A phenylalanine on the hydrophobic N-terminal helix of the target is the most distinctive residue of this binding site. Leucines surround it, and the site continues through a short loop to a more polar helix lined with glutamates and threonines. The target is a DinB family protein from a Cytophagales bacterium, and the binder is a helical minibinder of 89 residues.

Target sequence: MKTVLVAWLLTAFTTCLMAQTAADFPFKDISETPENYTPETLAVRMIQGLGFRYYWATEGLRPQDLAYRPTEEASSTLETLQHIYGLSNMIVQATKNESNVRVRSEDWDLEKLRVETLTNLETAIESLTTDPAPLAEREMIWGQGENRSTLPFWNVINGPLADAIYHTGQVVSFRRTSGNPLPKGVNVLTGTRRGQ

Starting binder sequence: MSVSELLEKLAEVLKDPEKRKDFAKAMGATGVHALERIFVEGEVDNTQLRLLLKYAKRGLEKATNPEVKELIEDIIEEVEEKLEEIKKS

Folding the sequences together gives this model.
Amino acid sequence: MKTVLVAWLLTAFTTCLMAQTAADFPFKDISETPENYTPETLAVRMIQGLGFRYYWATEGLRPQDLAYRPTEEASSTLETLQHIYGLSNMIVQATKNESNVRVRSEDWDLEKLRVETLTNLETAIESLTTDPAPLAEREMIWGQGENRSTLPFWNVINGPLADAIYHTGQVVSFRRTSGNPLPKGVNVLTGTRRGQ
Amino acid sequence: MSVSELLEKLAEVLKDPEKRKDFAKAMGATGVHALERIFVEGEVDNTQLRLLLKYAKRGLEKATNPEVKELIEDIIEEVEEKLEEIKKS
Repeated sequence: MKTVLVAWLLTAFTTCLMAQTAADFPFKDISETPENYTPETLAVRMIQGLGFRYYWATEGLRPQDLAYRPTEEASSTLETLQHIYGLSNMIVQATKNESNVRVRSEDWDLEKLRVETLTNLETAIESLTTDPAPLAEREMIWGQGENRSTLPFWNVINGPLADAIYHTGQVVSFRRTSGNPLPKGVNVLTGTRRGQ
Repeated sequence: MSVSELLEKLAEVLKDPEKRKDFAKAMGATGVHALERIFVEGEVDNTQLRLLLKYAKRGLEKATNPEVKELIEDIIEEVEEKLEEIKKS
């Protein structure tokens, strides 16, 4: 009974995700800022900035855009998005004090990459805003038990967070070359799009 | 309502394409994803529950179909119960 119900629910949820072309993805607009300045809200705002850049960098990408690479040796746009997904995992896992777990995304299409990445960023923000642990207590973690190793949250900031922002800039540039530049009016300073 | 009863109601509502569309639009991509992580994949933790609660409360305001609204209300109730269970453990 429960096994059959769970299998049916997986199909229904997949159908819901596949039908969400007009669905509300987070970070389309980040004009609302945190209420005050703390280490945690500063990290939240940086993640919001990444989310906004990623949302618009990935909006309306076509198969030919995903296949584009600047040279044969360079990462494609799709491979760059797979890398950003991996960075988003590192970000969210650190905010939750969970060990980094590699999740393979090589078989994912654009829609799957978008929902997984943007949801990771939303989850990271939720962790930072609702868990009372100070930022200083949140670590990047690898392994478990006696094989456990860590880096402080400082390394989340200069590492995966900064690297992900850098890579969204690469996607923006690749889109110009593959003939599908960002929509007009996207303003990273305000976190809005004109006419939104 | 039990988790089993919630899952049966979810399955029934999502069979109908129009109710499924209303639910997906109301909950948003993040809400549907969080629901799947918690109730299908078993990722029951405080952050995922709070994220689902946030999007379910917003979704209740957006949903238009009465059965979809009732489903979202039941999701909210179940999530709040699970949050209380974690608080006690």

All structures here are predicted, and every effect on binding is computed from them rather than measured. Initially, binder Leu10, Leu14, Val32, Leu35, Glu36 and Val40 gather around target Phe13, while the binder's fourth helix lies along target Glu122, Thr123 and Glu126. Each variant is made from, and compared with, the parent sequence, meaning the best design so far.

## Variant 1

A29E+E36S appears highly detrimental to predicted binding. Ala29, in the binder's third helix, forms a backbone hydrogen bond with target Asp24. Glu29 loses that bond and sits near target Glu111, where like charges may repel. Binder Ser36 also gives up the glutamate's packing against target Phe13, so either substitution could be responsible.

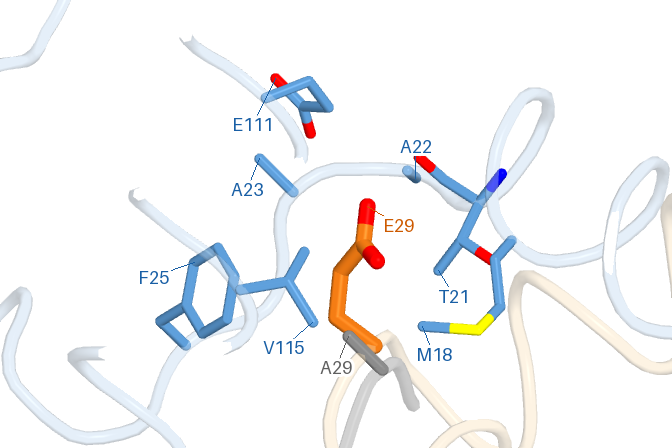
A29E, with the old side chain in gray, the new one in orange, and target residues including Phe25, Glu111 and Val115 in blue. Here and below, any dashes link polar atoms that lie close in one sampled model; a bond that most other predictions lack is treated as absent in the text.

## Variant 2

Following K25S+V32L, the binder is predicted to bind more strongly, and both substitutions are carried forward. Binder Leu32 keeps the valine's contact with target Phe13 and also reaches Leu17, whereas position 25 only grazes the target with either side chain. The pose shifts, bringing binder Leu14 against target Leu17 at the expense of some first-helix contacts with target Trp8 and Leu9. Better hydrophobic packing around Leu17 is a plausible cause, though neither substitution is tested alone.

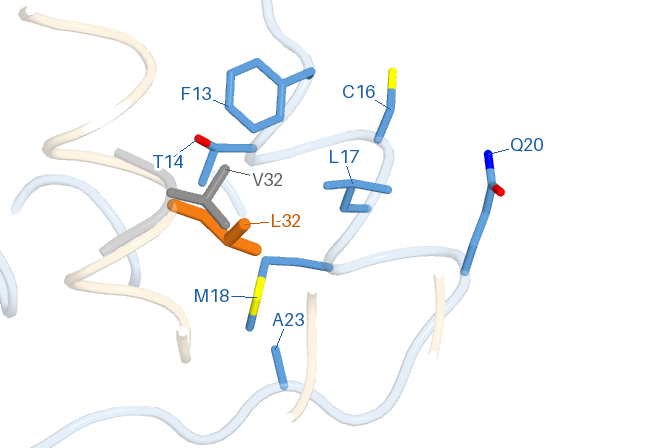
V32L beside target Phe13, Thr14, Leu17 and Met18.

## Variant 3

With E8F+R20W+K54R, the binder ends up binding far worse in the prediction. In the parent sequence, Arg20 of the second helix rests on target Leu17, while binder Glu8 and Lys54 are peripheral. Tryptophan may be too bulky beside Leu17, but the variant has no reliable pose from which to judge.

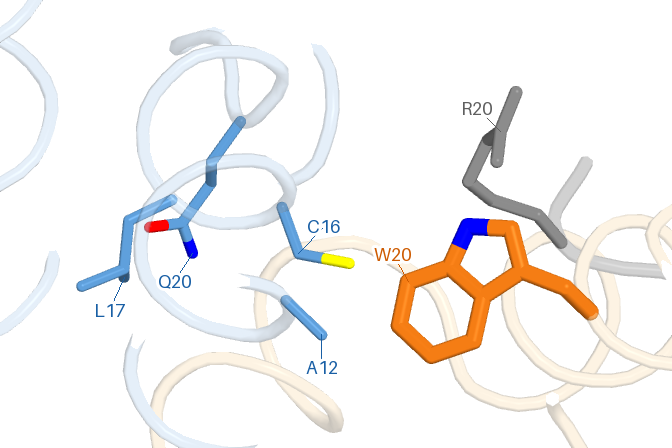
R20W near target Cys16, Leu17 and Gln20.

## Variant 4

Per the model, E36L+L51I+K54I probably impairs recognition of the target severely. Binder Glu36 hydrogen-bonds to target Thr14, which a leucine side chain cannot do, and binder Leu51 lies against target Glu122, Thr123 and Glu126, where β-branched isoleucine may fit poorly. Both explanations are tentative, because the variant cannot be placed with confidence.

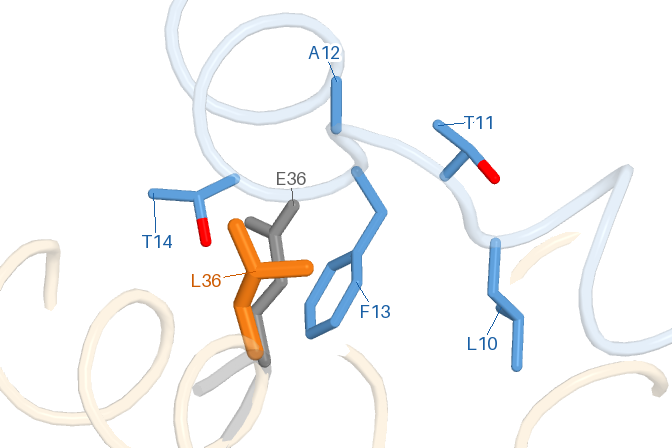
E36L, laid onto the parent's pose, near target Leu10, Phe13 and Thr14.

## Variant 5

A24V+E36Y amounts to a setback for predicted binding. At binder position 24, valine touches target Ala23 where alanine touched Thr21. Binder Tyr36 lies against target Phe13 and Leu17 but forfeits the hydrogen bond to Thr14, and binder Leu14 leaves target Leu17. The new aromatic packing apparently does not repay these losses.

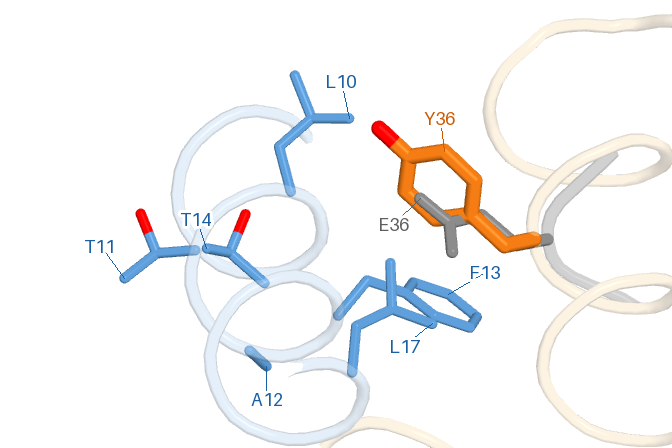
E36Y beside target Phe13, Thr14 and Leu17.

## Variant 6

As a variant of the parent sequence, G28K+L32V is predicted to be a much weaker binder. Lys28, in a binder loop, gains a salt bridge with target Asp24, which glycine scarcely reached. However, shortening binder residue 32 exchanges its contact with target Phe13 for one with Met18, and binder Leu14 again leaves target Leu17. Disturbed hydrophobic packing may outweigh the new charge pair.

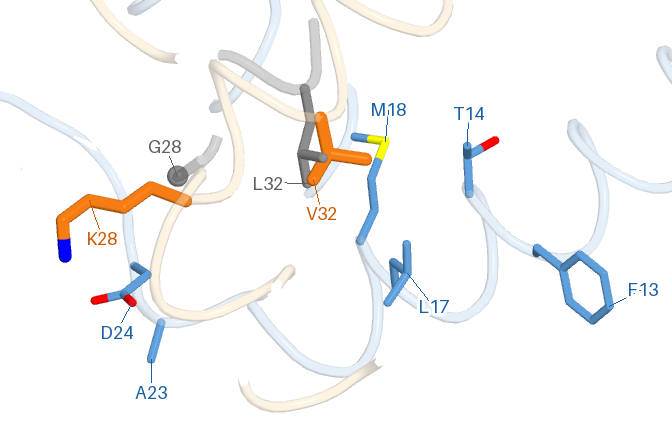
G28K+L32V with target Phe13, Leu17, Met18 and Asp24.

## Variant 7

A29I+Q48M+L51F appears very damaging to modelled binding, and no dependable complex emerges. In the parent sequence, Ala29 sits against target Met18 and Phe25, and binder Gln48 hydrogen-bonds to target Thr123. Methionine removes that amide, while larger side chains at binder positions 29 and 51 may crowd the interface.

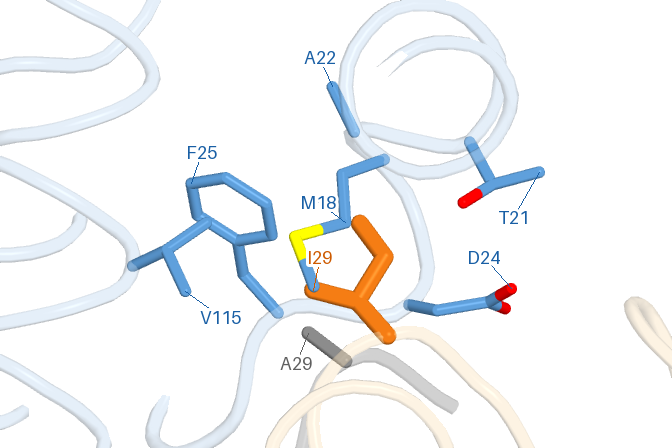
A29I among target Met18, Asp24, Phe25 and Val115.

## Variant 8

Following T30V, the binder is expected to bind about as strongly as before, and Thr30 is retained. Binder Val30 keeps the threonine's contact with target Glu122 and adds Pro26 and Thr119. Elsewhere, the fourth helix gains polar contacts while binder Leu14 loses target Leu17. Since the two side chains are similar in shape, the hydroxyl seems dispensable here.

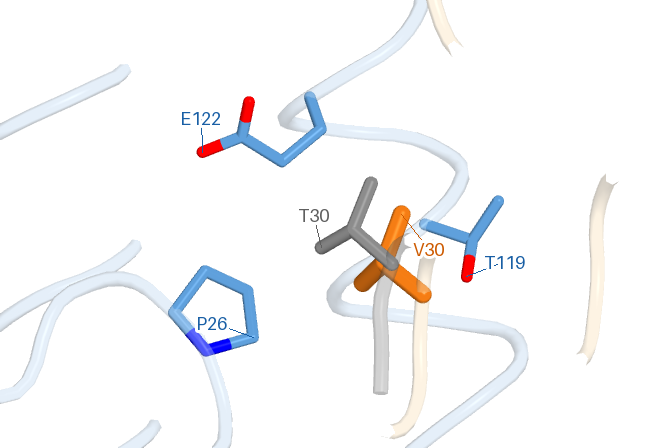
T30V with target Pro26, Thr119 and Glu122.

## Variant 9

As for G28P+A29V+L51Y, predicted binding ends up far worse, and the binder's position becomes uncertain. Proline restricts the backbone just before binder Ala29, whose own backbone bonds to target Asp24, and valine adds bulk toward target Met18 and Phe25. Either could distort this close approach, although binder Tyr51 might equally disrupt packing on the target's polar helix.

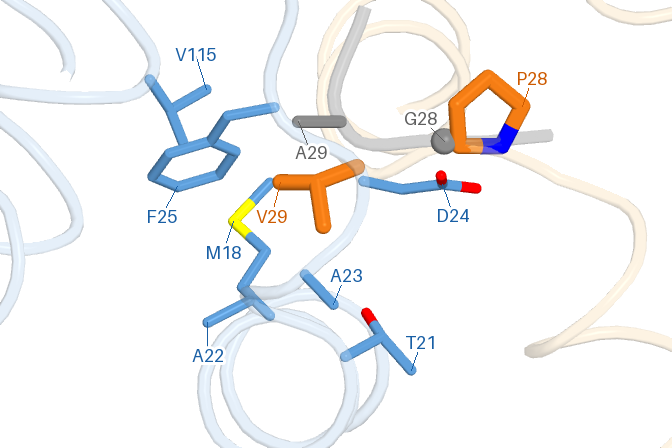
G28P+A29V near target Met18, Ala23, Asp24 and Phe25.

## Variant 10

According to the model, E8R+A24L+L32W probably impairs recognition greatly. In the parent sequence, Ala24 meets target Thr21, and binder Leu32 fits against target Phe13 and Leu17. Enlarging both may overfill the space along this helix, but there is no trustworthy pose to confirm it.

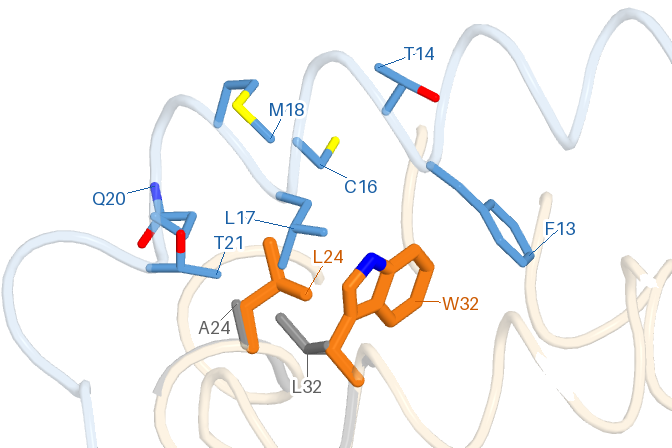
A24L+L32W alongside target Phe13, Leu17, Met18 and Thr21.

## Variant 11

The prediction for G28L+L51Y is a major setback, with no well-defined binding mode. Binder Gly28 only skims target Ala23 and Asp24, whereas binder Leu51 is seated against target Glu122, Thr123 and Glu126. Suspicion falls on the tyrosine, since every variant so far that replaces Leu51 lacks a reliable pose, but Leu28 may contribute.

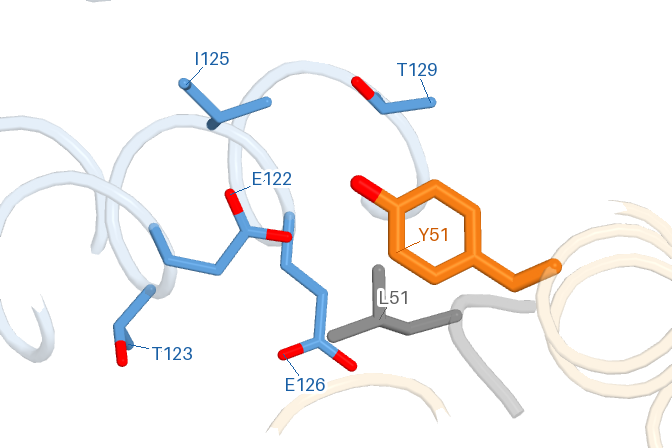
L51Y facing target Glu122, Thr123 and Glu126.

## Variant 12

Relative to the parent sequence, S4E+H33N+V40I is a stronger binder in the model, and all three substitutions are kept. Binder Asn33 preserves the histidine's hydrogen bond to target Glu116 and adds another to Thr119, while binder Thr30 settles against target Pro26, Leu118 and Thr119. Binder Ile40, like valine, touches target Leu10, and binder Glu4 loses the serine's bond to target Thr3. The compact amide may suit this polar patch better than a ring, though its share of the gain is not isolated.

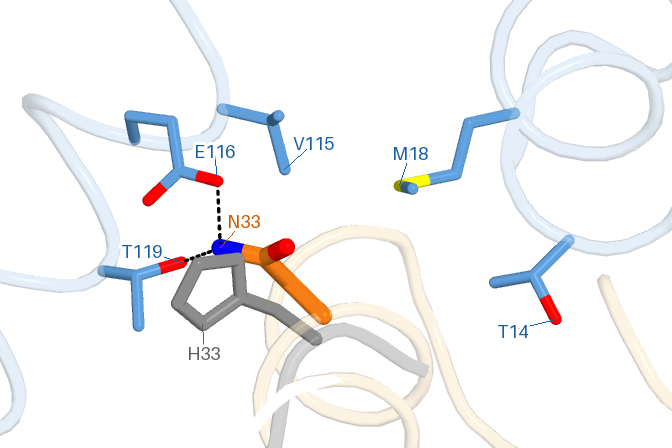
H33N beside target Val115, Glu116 and Thr119.

## Variant 13

L32S+N33H appears strongly detrimental to computed binding. Binder Leu32 packs against target Leu17 and Met18 in the current parent, but the small, polar serine hardly reaches them. Restoring binder His33 also removes the hydrogen bond to target Thr119. Because earlier parents tolerate histidine, lost hydrophobic packing probably explains part of this large decline.

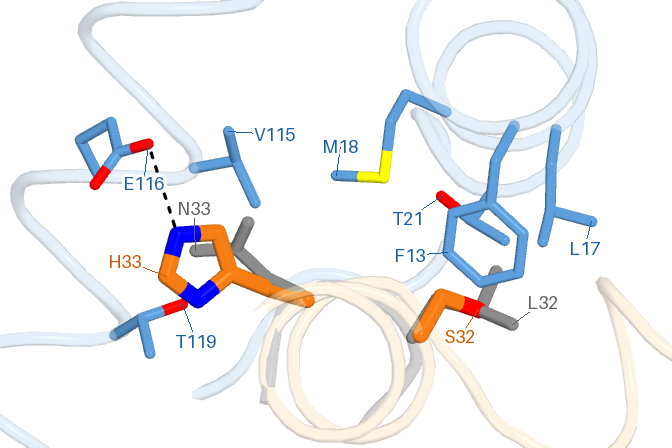
L32S+N33H with target Phe13, Leu17, Met18, Glu116 and Thr119.

## Variant 14

Following G28M, the binder is predicted to hold the target more strongly, and this variant becomes the parent sequence. Where glycine offered almost no contact, binder Met28 lies against target Asp24 and Phe25. Binder Leu10 also gains target Phe13, and binder Arg20 hydrogen-bonds to target Gln20, although bonds to target Glu122 and Thr130 disappear. The gain belongs to this single substitution, plausibly because a flexible, unbranched side chain can follow the surface of the target loop.

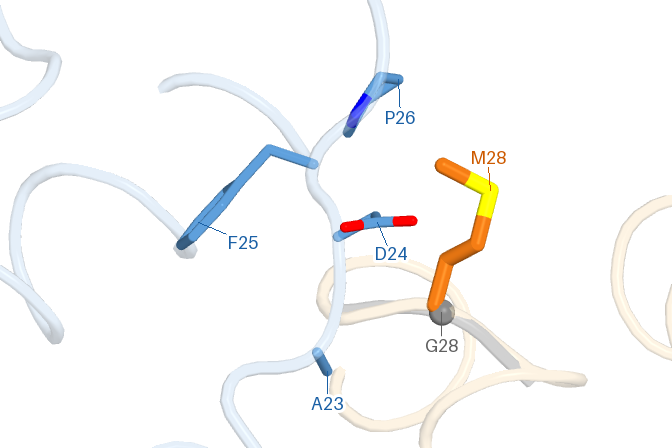
G28M beside target Ala23, Asp24, Phe25 and Pro26.

## Variant 15

With K15V, the binder ends up binding about as well as before in the model, and Lys15 stays. Both side chains touch target Leu5 from the binder's first helix, and contacts elsewhere change little. This position seems not to depend on its charge.

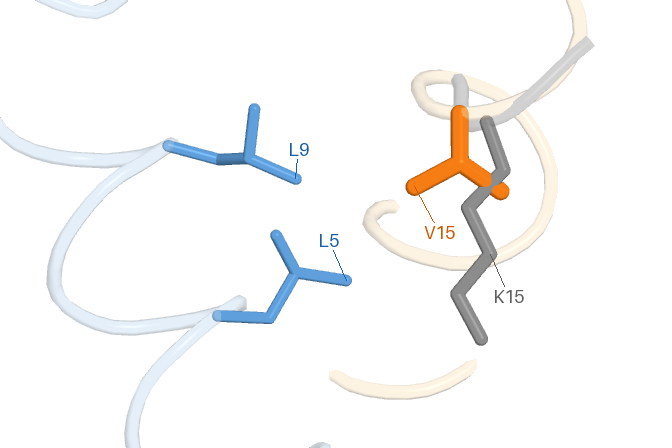
K15V near target Leu5 and Leu9.

## Variant 16

Per the model, K21A+Y55F probably weakens recognition substantially. Binder Lys21 has little contact to lose, but binder Tyr55 hydrogen-bonds to target Glu122, and phenylalanine keeps only the packing. The pose shifts, with the first helix gaining contacts on target Trp8 and Leu9 while binder Leu14 and Arg20 leave target Leu17. The tyrosine hydroxyl may therefore help hold the binder in register, although an effect of K21A cannot be excluded.

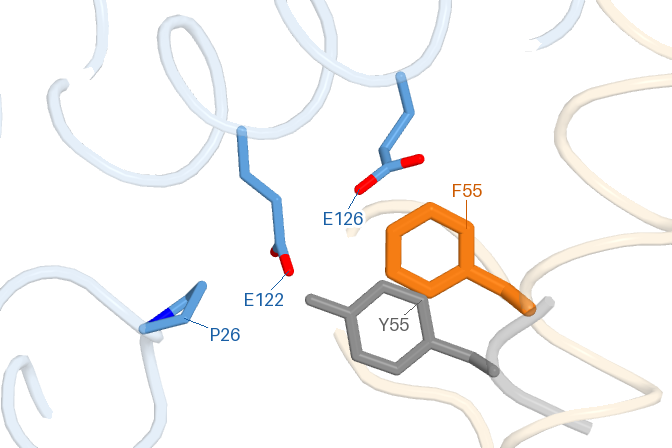
Y55F with target Pro26, Glu122 and Glu126.

## Variant 17

T30I+Q48K represents a large setback in predicted affinity. Binder Ile30 keeps the threonine's packing and adds target Glu122, whereas binder Lys48 loses the glutamine's hydrogen bond to target Thr123. Farther away, binder Leu14 and Arg20 lose target Leu17 and Gln20, respectively. The missing bond to Thr123 is a likely contributor, but the larger isoleucine could also displace the binder.

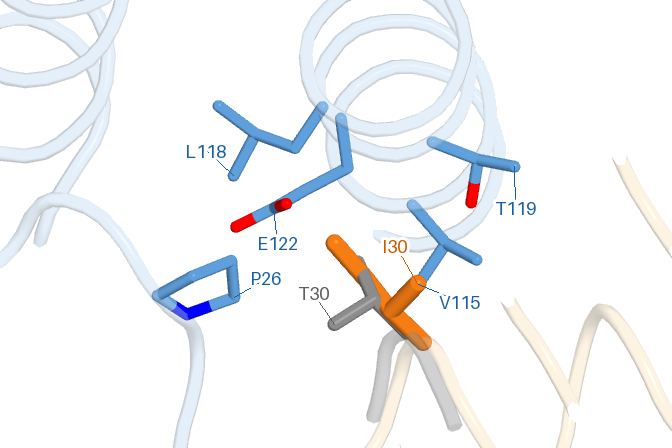
T30I among target Pro26, Leu118, Thr119 and Glu122.

## Variant 18

As a variant of the parent sequence, Y55P is expected to be a far weaker binder. Binder Pro55 loses both the hydrogen bond and the packing with target Glu122, and the pose shifts, again drawing binder Leu14 and Arg20 off target Leu17. Proline may also distort the fourth helix, so the loss need not reflect the missing tyrosine alone.

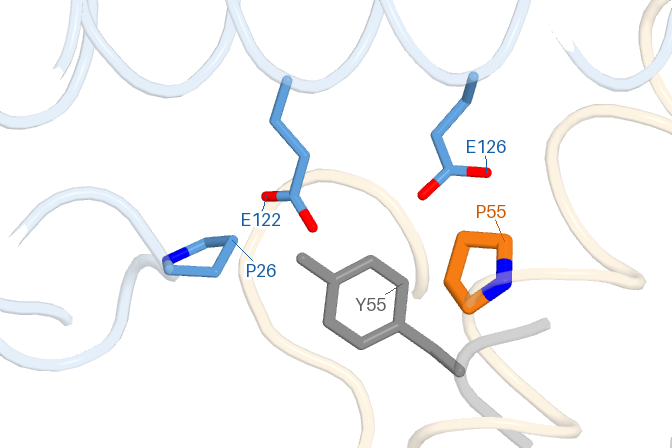
Y55P near target Pro26, Glu122 and Glu126.

## The resulting design

The best design is variant 14, which carries S4E+K25S+G28M+V32L+H33N+V40I. Its interface is modelled with confidence, and it is predicted to bind far better than the starting design.

Final binder sequence: MSVEELLEKLAEVLKDPEKRKDFASAMMATGLNALERIFIEGEVDNTQLRLLLKYAKRGLEKATNPEVKELIEDIIEEVEEKLEEIKKS

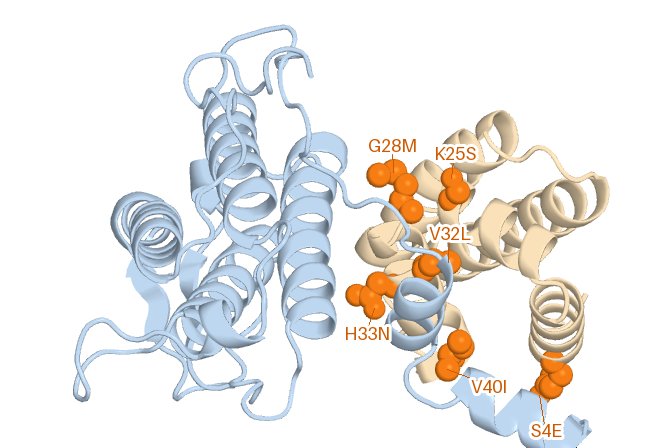
The final complex, with the target in pale blue, the binder in pale orange, and side chains that differ from the start as orange spheres.

The predictions favor a binder that covers target Phe13 and Leu17 with medium-sized aliphatic side chains, supplied here by Leu10, Leu14, Leu32, Leu35 and Ile40. At binder position 32, designs with leucine fare better than those with valine, serine or tryptophan. Polar contacts border this patch, joining binder Glu36 to target Thr14 and binder Arg20 to target Gln20. At the target loop, the preferred binder residues are methionine at 28 and a small alanine at 29, whose backbone bonds to target Asp24.

Along the target's polar helix, the predictions favor well-placed hydrogen-bonding groups: binder Asn33 for target Glu116 and Thr119, binder Gln48 for target Thr123, and binder Tyr55 for target Glu122. Binder Leu51 provides packing, and position 30 accepts threonine or valine. Binder Arg37, Asp45 and Lys54 add salt bridges whose individual value is untested.

The predictions disfavor enlarging binder Ala29, replacing Leu51, removing the hydrogen-bonding groups at 36, 48 or 55, and placing proline at 55. Most of these cautions rest on combined substitutions. The most direct evidence favors methionine over glycine at binder position 28, and tyrosine over proline at 55.